Scientist: A tryptophan stands out on the helical surface of this target, a sigma factor from Micromonospora.

The target sequence is MDGAEPAFEEFVRARWTSPVRYGYVLTGSPHDAADLAQEALARLGSAWPRVVRRDNPDAYVRTTMARLHISW

The starting nanobody is QVQLQESGGGLVQPGGSLRLSCAASGFTISMFNMGWFRQAPGKEREFVAASYSLDGTTNYADSVKGRFTISTDNAKNTVYLQMNSLNSGDTAVYYCAARGRFRRGPFTESTVRYWGQGTQVTVSS

Predicted complex (target, then binder):
Amino acid sequence: MDGAEPAFEEFVRARWTSPVRYGYVLTGSPHDAADLAQEALARLGSAWPRVVRRDNPDAYVRTTMARLHISW
Amino acid sequence: QVQLQESGGGLVQPGGSLRLSCAASGFTISMFNMGWFRQAPGKEREFVAASYSLDGTTNYADSVKGRFTISTDNAKNTVYLQMNSLNSGDTAVYYCAARGRFRRGPFTESTVRYWGQGTQVTVSS
């Protein structure tokens, strides 16, 4: 899986502002939004090969953030 | 468990150089902003350097600019501080620090999520 980590990093660099903005909608706090996005993107990274092949990474992050927010 | 372990400190003559290392375990440094702080005896801990992983930029305290360089090796999960032209004002315990990658604003103590235990640097003639 030598290419999976570089592709994930490129996704994060290109797309990170969307989950942070969504986190702000959910939490009302810039710091909490950053932390929520951080956790969701870390989980995406662990699941990257499966999600990029069979799912939408952006949707995965949003769903993960919503679930994390409810649990926290 | 999360751990930051500094190494490379020691005794050095004025004008000399040292390279500090900070090995991270329990997390991936590419998902964090990594930085260095230092604390001299009787003083508050102060910011030294930061590496911001989203855009690869670095920032330095004015007192170390041009003399210190922060760098990272993601493959080794390690962050470094190259310290050149050392003087007595650089004597301190140096701490590795990690802050979430997506946090913005100044890299201050209050934004640090993980701290290392520190390594002593002593500059004496």

How do they meet?

Colleague: Every structure and binding effect here is computed, not measured. Numbering runs sequentially along each chain, without an antibody scheme. That tryptophan, Trp16, meets the binder's Leu54 in CDR2 and Phe102 in CDR3. The binder's Met31, in CDR1, rests against the target's Leu41 and Ala42. Each step makes swaps in the template, meaning the best binder design so far.

Scientist: How does predicted affinity change with R101L?

Colleague: It rises, and this becomes the template. Arg101 in CDR3 forms a salt bridge with the target's Glu9. Leucine gives that up but keeps the backbone hydrogen bond to target Gln38, while the binder's Ser30 now hydrogen-bonds to Glu9. The arginine's charge seems dispensable, perhaps because Glu9 finds another partner.

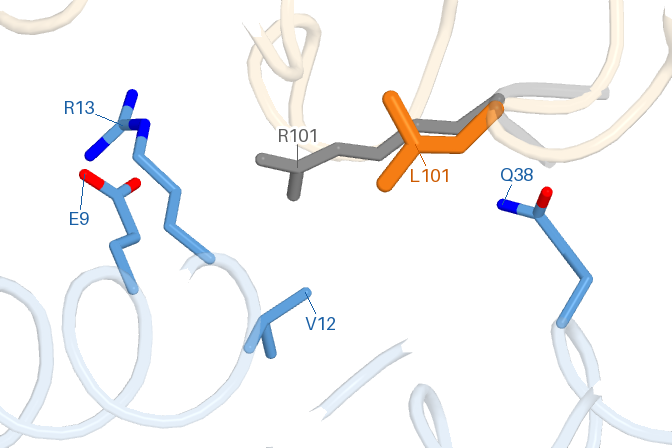
R101L, with the old side chain gray, the new one orange, and target residues Glu9, Val12, Arg13 and Gln38 blue. These views use one predicted model apiece and draw its polar contacts as dashes; a bond that most other predictions lack is treated as absent in the text.

Scientist: With L54F and F102S, is predicted binding increased, decreased or unchanged?

Colleague: Greatly decreased. The template's Phe102 lies against the target's Trp16, Val20, Ala34, Ala37, Gln38 and Leu41, but the variant has no reliable placement. Small, polar serine would plausibly cover that mostly nonpolar patch poorly, though Leu54 changes too.

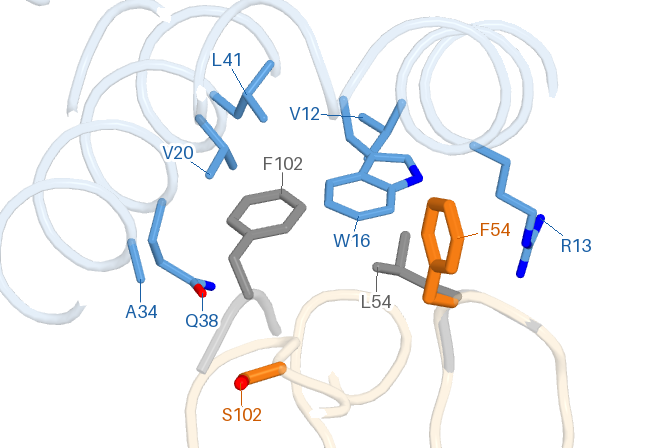
L54F and F102S, laid onto the earlier design's pose, near target Trp16, Val20 and Leu41.

Scientist: Does G100N favour binding or disfavour it?

Colleague: The prediction disfavours it. Gly100 in CDR3 only grazes the target's Gln38, whereas asparagine hydrogen-bonds to Gln38, Asp35 and the backbone of Ala34. However, the binder's Arg103 and Arg113 lose their salt bridges to target Asp35, so the new bonds may not repay what they displace.

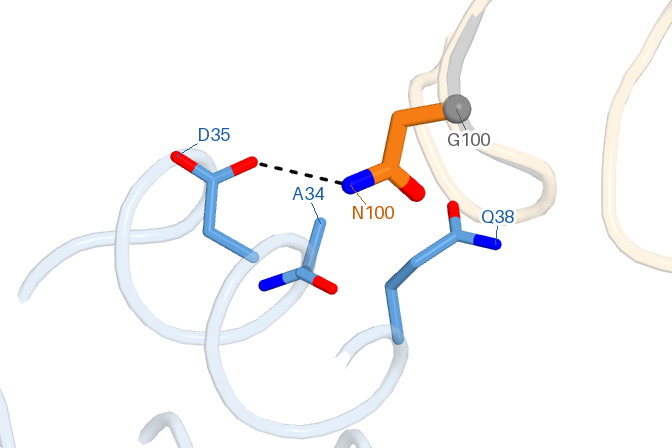
G100N beside target Ala34, Asp35 and Gln38.

Scientist: Is the G56Q version a better binder than the template?

Colleague: No, they're predicted to be on par, so glycine stays. Gly56 in CDR2 has no lasting contact, and glutamine merely brushes the target's Arg13, apparently too lightly to matter.

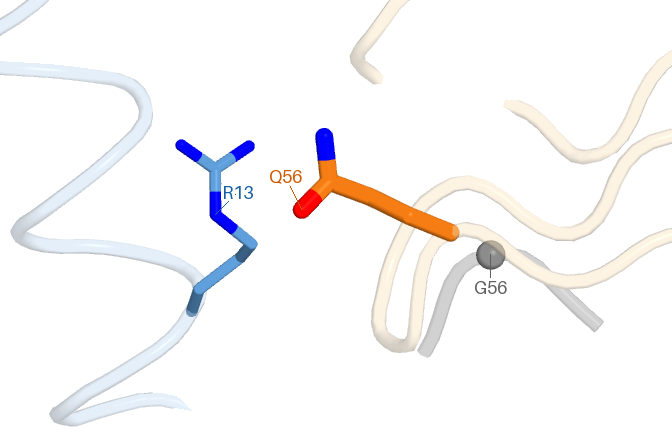
G56Q beside target Arg13.

Scientist: Describe the change in predicted affinity from L54F with L101F.

Colleague: It falls sharply. In the template, Leu54 touches target Trp16 and the Leu101 backbone bonds to target Gln38. With phenylalanine at both positions, no dependable arrangement emerges. The rings may be too bulky, but there are no contacts to confirm it.

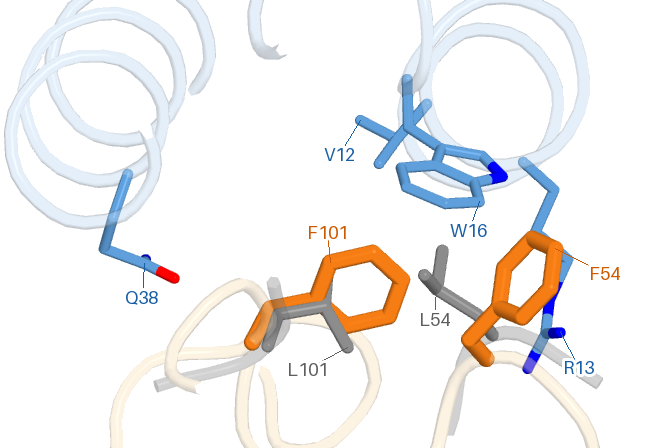
L54F and L101F with target Val12, Arg13, Trp16 and Gln38.

Scientist: How would you classify the effect of F32V?

Colleague: Predicted binding is decreased. Phe32 in CDR1 just reaches the target's Gln38, while valine makes no stable contact, and neighbouring Met31 loses its hold on target Leu41. The ring may help by supporting its own loop.

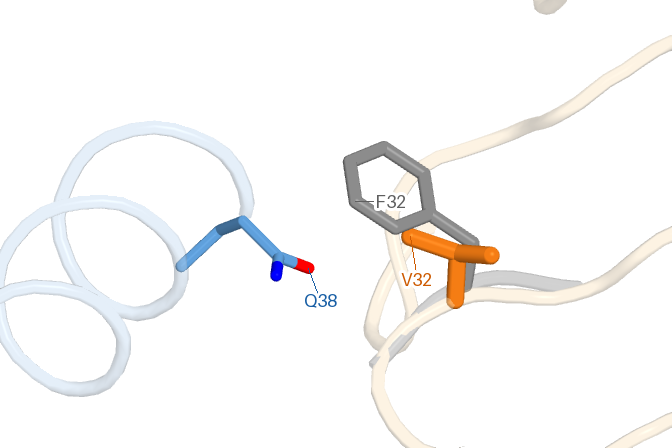
F32V near target Gln38.

Scientist: Is F102L favourable or unfavourable?

Colleague: Unfavourable, as modelled. Leucine keeps the contacts with the target's Trp16, Val20, Ala34 and Ala37 but lacks the ring's packing against Gln38 and Leu41. The binder's Leu54 gains a backbone hydrogen bond to target Arg13, which in this template seems too little compensation.

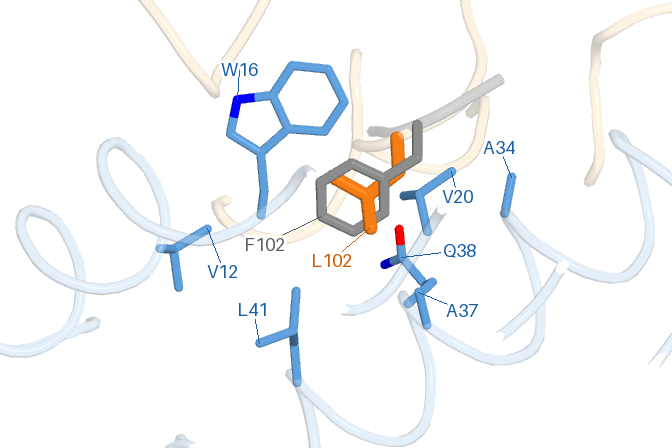
F102L among target Trp16, Val20, Ala34, Ala37, Gln38 and Leu41.

Scientist: Do S30N and L101I make a better binder?

Colleague: No, a far poorer one is predicted. Asn30 in CDR1 loses serine's hydrogen bond to the target's Glu9, while Ile101 keeps the backbone bond to target Gln38. The lost bond could matter, as could isoleucine's branching close to the backbone, and this step cannot separate them.

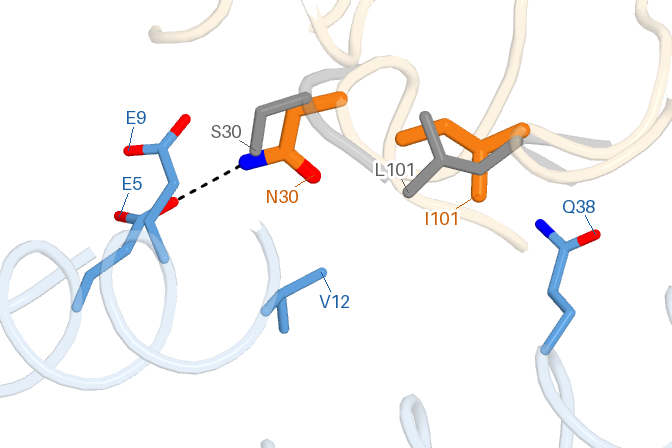
S30N and L101I with target Glu5, Glu9, Val12 and Gln38.

Scientist: What happens to predicted affinity with L54F alone?

Colleague: It falls. Like leucine, phenylalanine lies against the target's Trp16, and it adds packing and a backbone hydrogen bond to Arg13. Elsewhere, the binder's Arg113 loses its salt bridge to target Asp35. Perhaps accommodating the ring shifts the binder, so a local gain costs it further away.

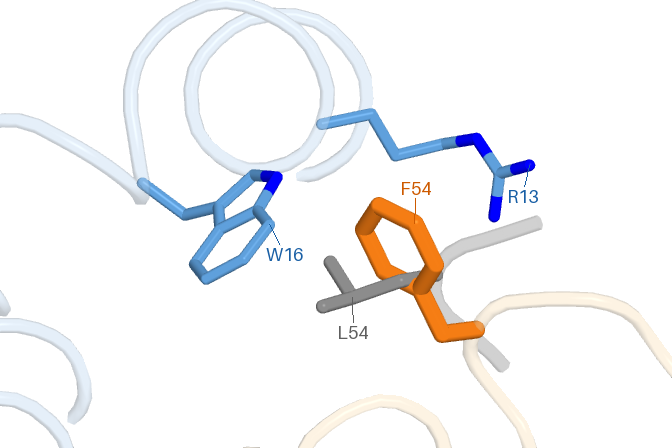
L54F beside target Arg13 and Trp16.

Scientist: Do F102Q and R103Q increase binding, decrease it or leave it unchanged?

Colleague: They greatly decrease it in the prediction, leaving no trustworthy pose. The swaps remove both the ring covering the target's nonpolar patch and the arginine that touches target His31 and pairs with Asp35. Neutral, polar glutamine is probably a poor substitute, though the share of each swap is unknown.

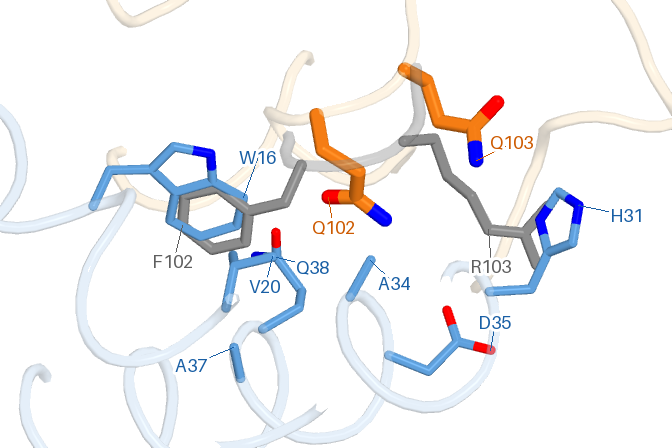
F102Q and R103Q with target Trp16, Val20, His31 and Asp35.

Scientist: Does S30E favour binding or disfavour it?

Colleague: Neither, it seems from the prediction, and serine stays. In place of serine's hydrogen bond, glutamate presses against the target's like-charged Glu9 and forms a salt bridge with its Arg13. Repulsion and attraction may roughly cancel.

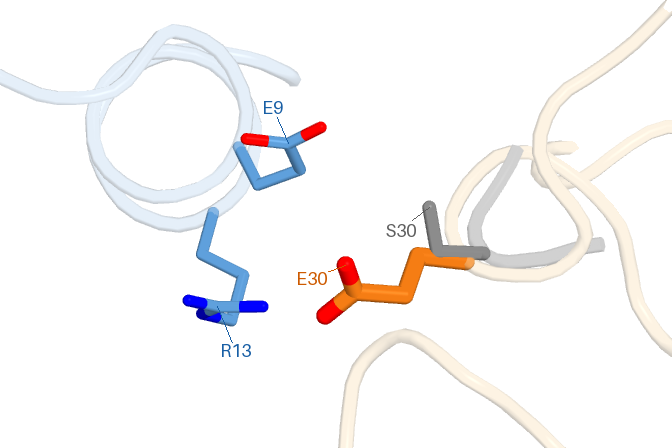
S30E beside target Glu9 and Arg13.

Scientist: Is the version with both G100N and F102L a better binder?

Colleague: Yes, it's predicted to be better, and both join R101L in the template. Unlike glycine, Asn100 hydrogen-bonds to the target's Asp35 and packs against its Gln38. Leu102 keeps target Trp16, Val20, Ala34 and Ala37, loses Leu41, and meets Gln38 through a backbone hydrogen bond. The binder's Arg113 loses its salt bridge, but Arg103 keeps the one it loses with G100N alone. Since each swap fares worse separately, the smaller leucine may let the loop accommodate asparagine differently.

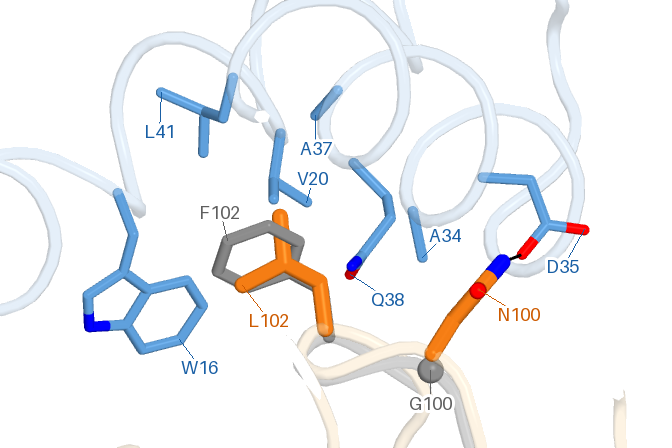
G100N and F102L among target Trp16, Val20, Asp35 and Gln38.

Scientist: Describe what F32Y does to predicted affinity.

Colleague: It lowers it. Tyrosine adds a hydroxyl to the CDR1 ring, yet either residue only skims the target's Gln38. The contacts don't explain the drop.

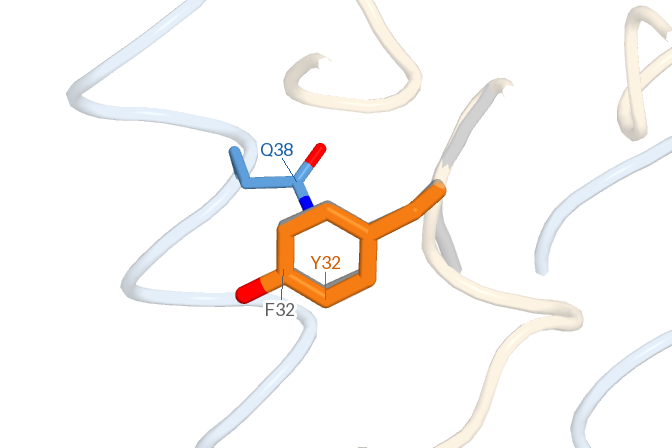
F32Y near target Gln38.

Scientist: Classify the effect of S30I together with G56Q.

Colleague: Predicted binding is increased, and both enter the template. Ile30 trades serine's hydrogen bond for packing against the target's Phe8 and Glu9, and Gln56 lies along target Arg13, where glycine offers nothing. The binder's Ser53 gains a backbone hydrogen bond to Arg13, its framework Asn74 bonds to Glu9, and its Met31 adds packing against target Gln38. In CDR3, Asn100 loses its bond to target Asp35, and Leu102 leaves target Val20 and Ala34. The gains apparently outweigh that. G56Q alone is neutral on an earlier template, but that doesn't establish isoleucine as the sole cause.

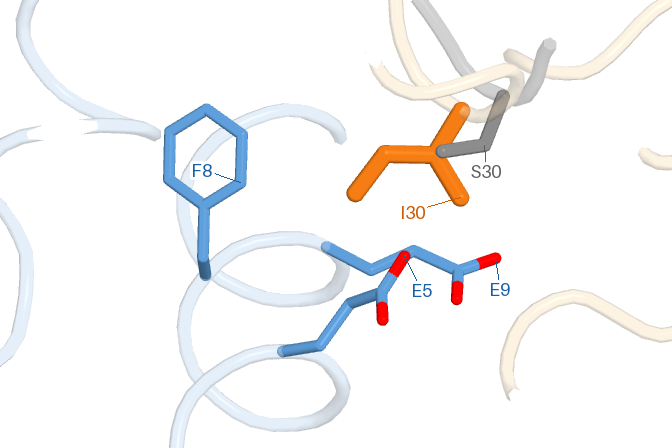
S30I beside target Glu5, Phe8 and Glu9.

Scientist: Do M31V and L54E favour binding or disfavour it?

Colleague: They strongly disfavour it, as computed. Val31 keeps methionine's contacts with the target's Phe8, Leu41 and Ala42 and the backbone bond to Gln38, but no longer packs against Val12 or Gln38. Glu54 only brushes target Arg13 and Trp16, and the binder's Ser53 loses its bond to Arg13. Lost nonpolar packing at either position could be responsible, despite a new salt bridge from binder Arg113 to target Glu39.

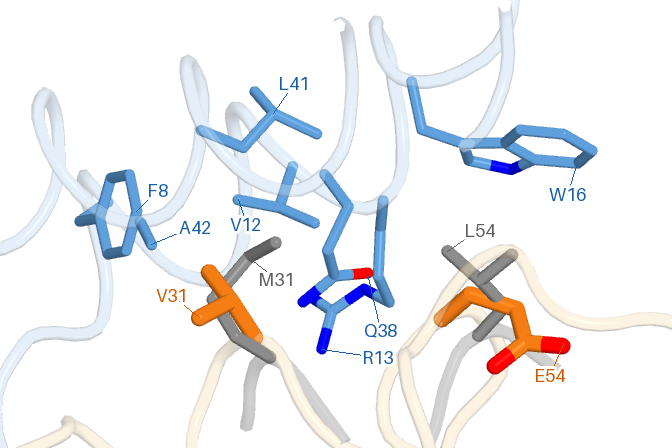
M31V and L54E with target Phe8, Val12, Arg13, Trp16 and Gln38.

Scientist: Is the I30Y and M31R version better than the template?

Colleague: No, it's expected to be much poorer, and its placement is uncertain. The template's Ile30 and Met31 both meet target Phe8, with methionine also reaching Val12, Leu41 and Ala42. A bulky ring and a positive charge may fit that greasy surface badly, but neither can be singled out.

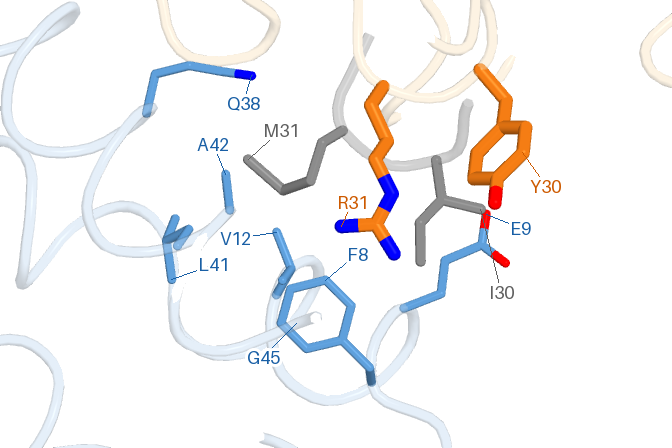
I30Y and M31R with target Phe8, Glu9, Val12, Leu41 and Ala42.

Scientist: How does predicted affinity respond to T28N with N100Y?

Colleague: It falls steeply. Thr28 in CDR1 has no regular contact, and asparagine scarcely reaches the target's Met1. Tyr100 lies against target Gln38 as Asn100 does, but the binder's Met31 loses its packing there. Meanwhile binder Leu102 regains target Ala34, and binder Arg103 pairs with target Asp35. These mixed changes don't account for so large a fall.

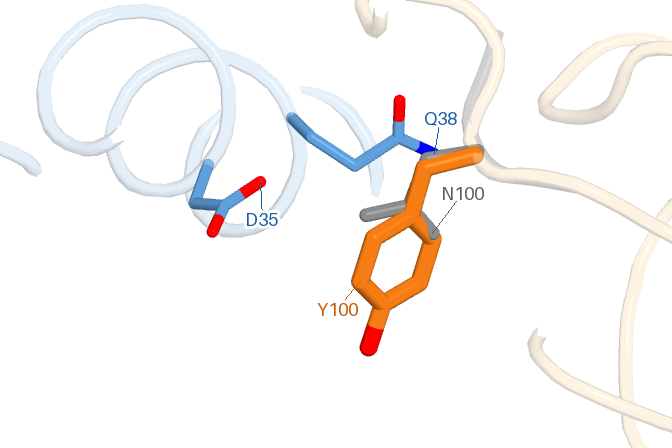
N100Y beside target Asp35 and Gln38.

Scientist: Which design comes out best overall?

Colleague: The one carrying S30I, G56Q, G100N, R101L and F102L. It is predicted to bind far better than the start, with a confidently modelled interface.

Its sequence is QVQLQESGGGLVQPGGSLRLSCAASGFTIIMFNMGWFRQAPGKEREFVAASYSLDQTTNYADSVKGRFTISTDNAKNTVYLQMNSLNSGDTAVYYCAARNLLRRGPFTESTVRYWGQGTQVTVSS

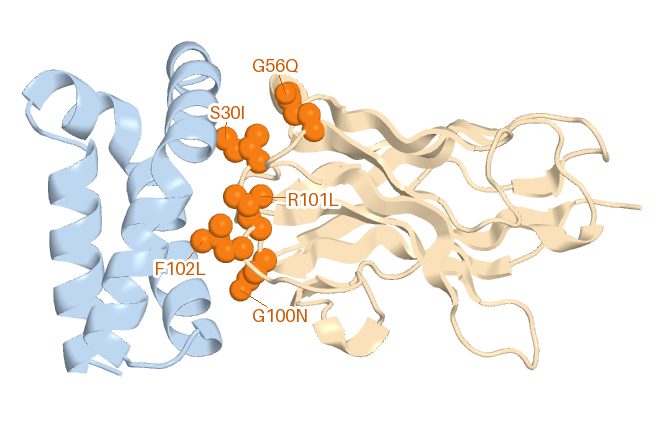
The whole final complex, with the target pale blue, the binder pale orange and side chains that differ from the start as orange spheres.

Scientist: So what does this target want from a binder?

Colleague: The predictions favour nonpolar packing with polar contacts alongside. In CDR1, Ile30 covers the target's Phe8 and Glu9, and long, flexible Met31 spans its Phe8, Val12, Leu41 and Ala42. The binder's Leu54 and Leu102 meet target Trp16, and binder positions 31, 101 and 102 make backbone hydrogen bonds to target Gln38. At the edge, the binder's Ser53 and Gln56 engage target Arg13, and its Asn74 engages target Glu9.

They also favour leucine over arginine at 101, phenylalanine over valine or tyrosine at 32, and taking Asn100 and Leu102 as a pair. They argue against phenylalanine at 54. Less certainly, because the swaps come paired, they argue against short or charged side chains at 31, an acid at 54, polar residues at 102, and aromatic rings at 30, 100 or 101.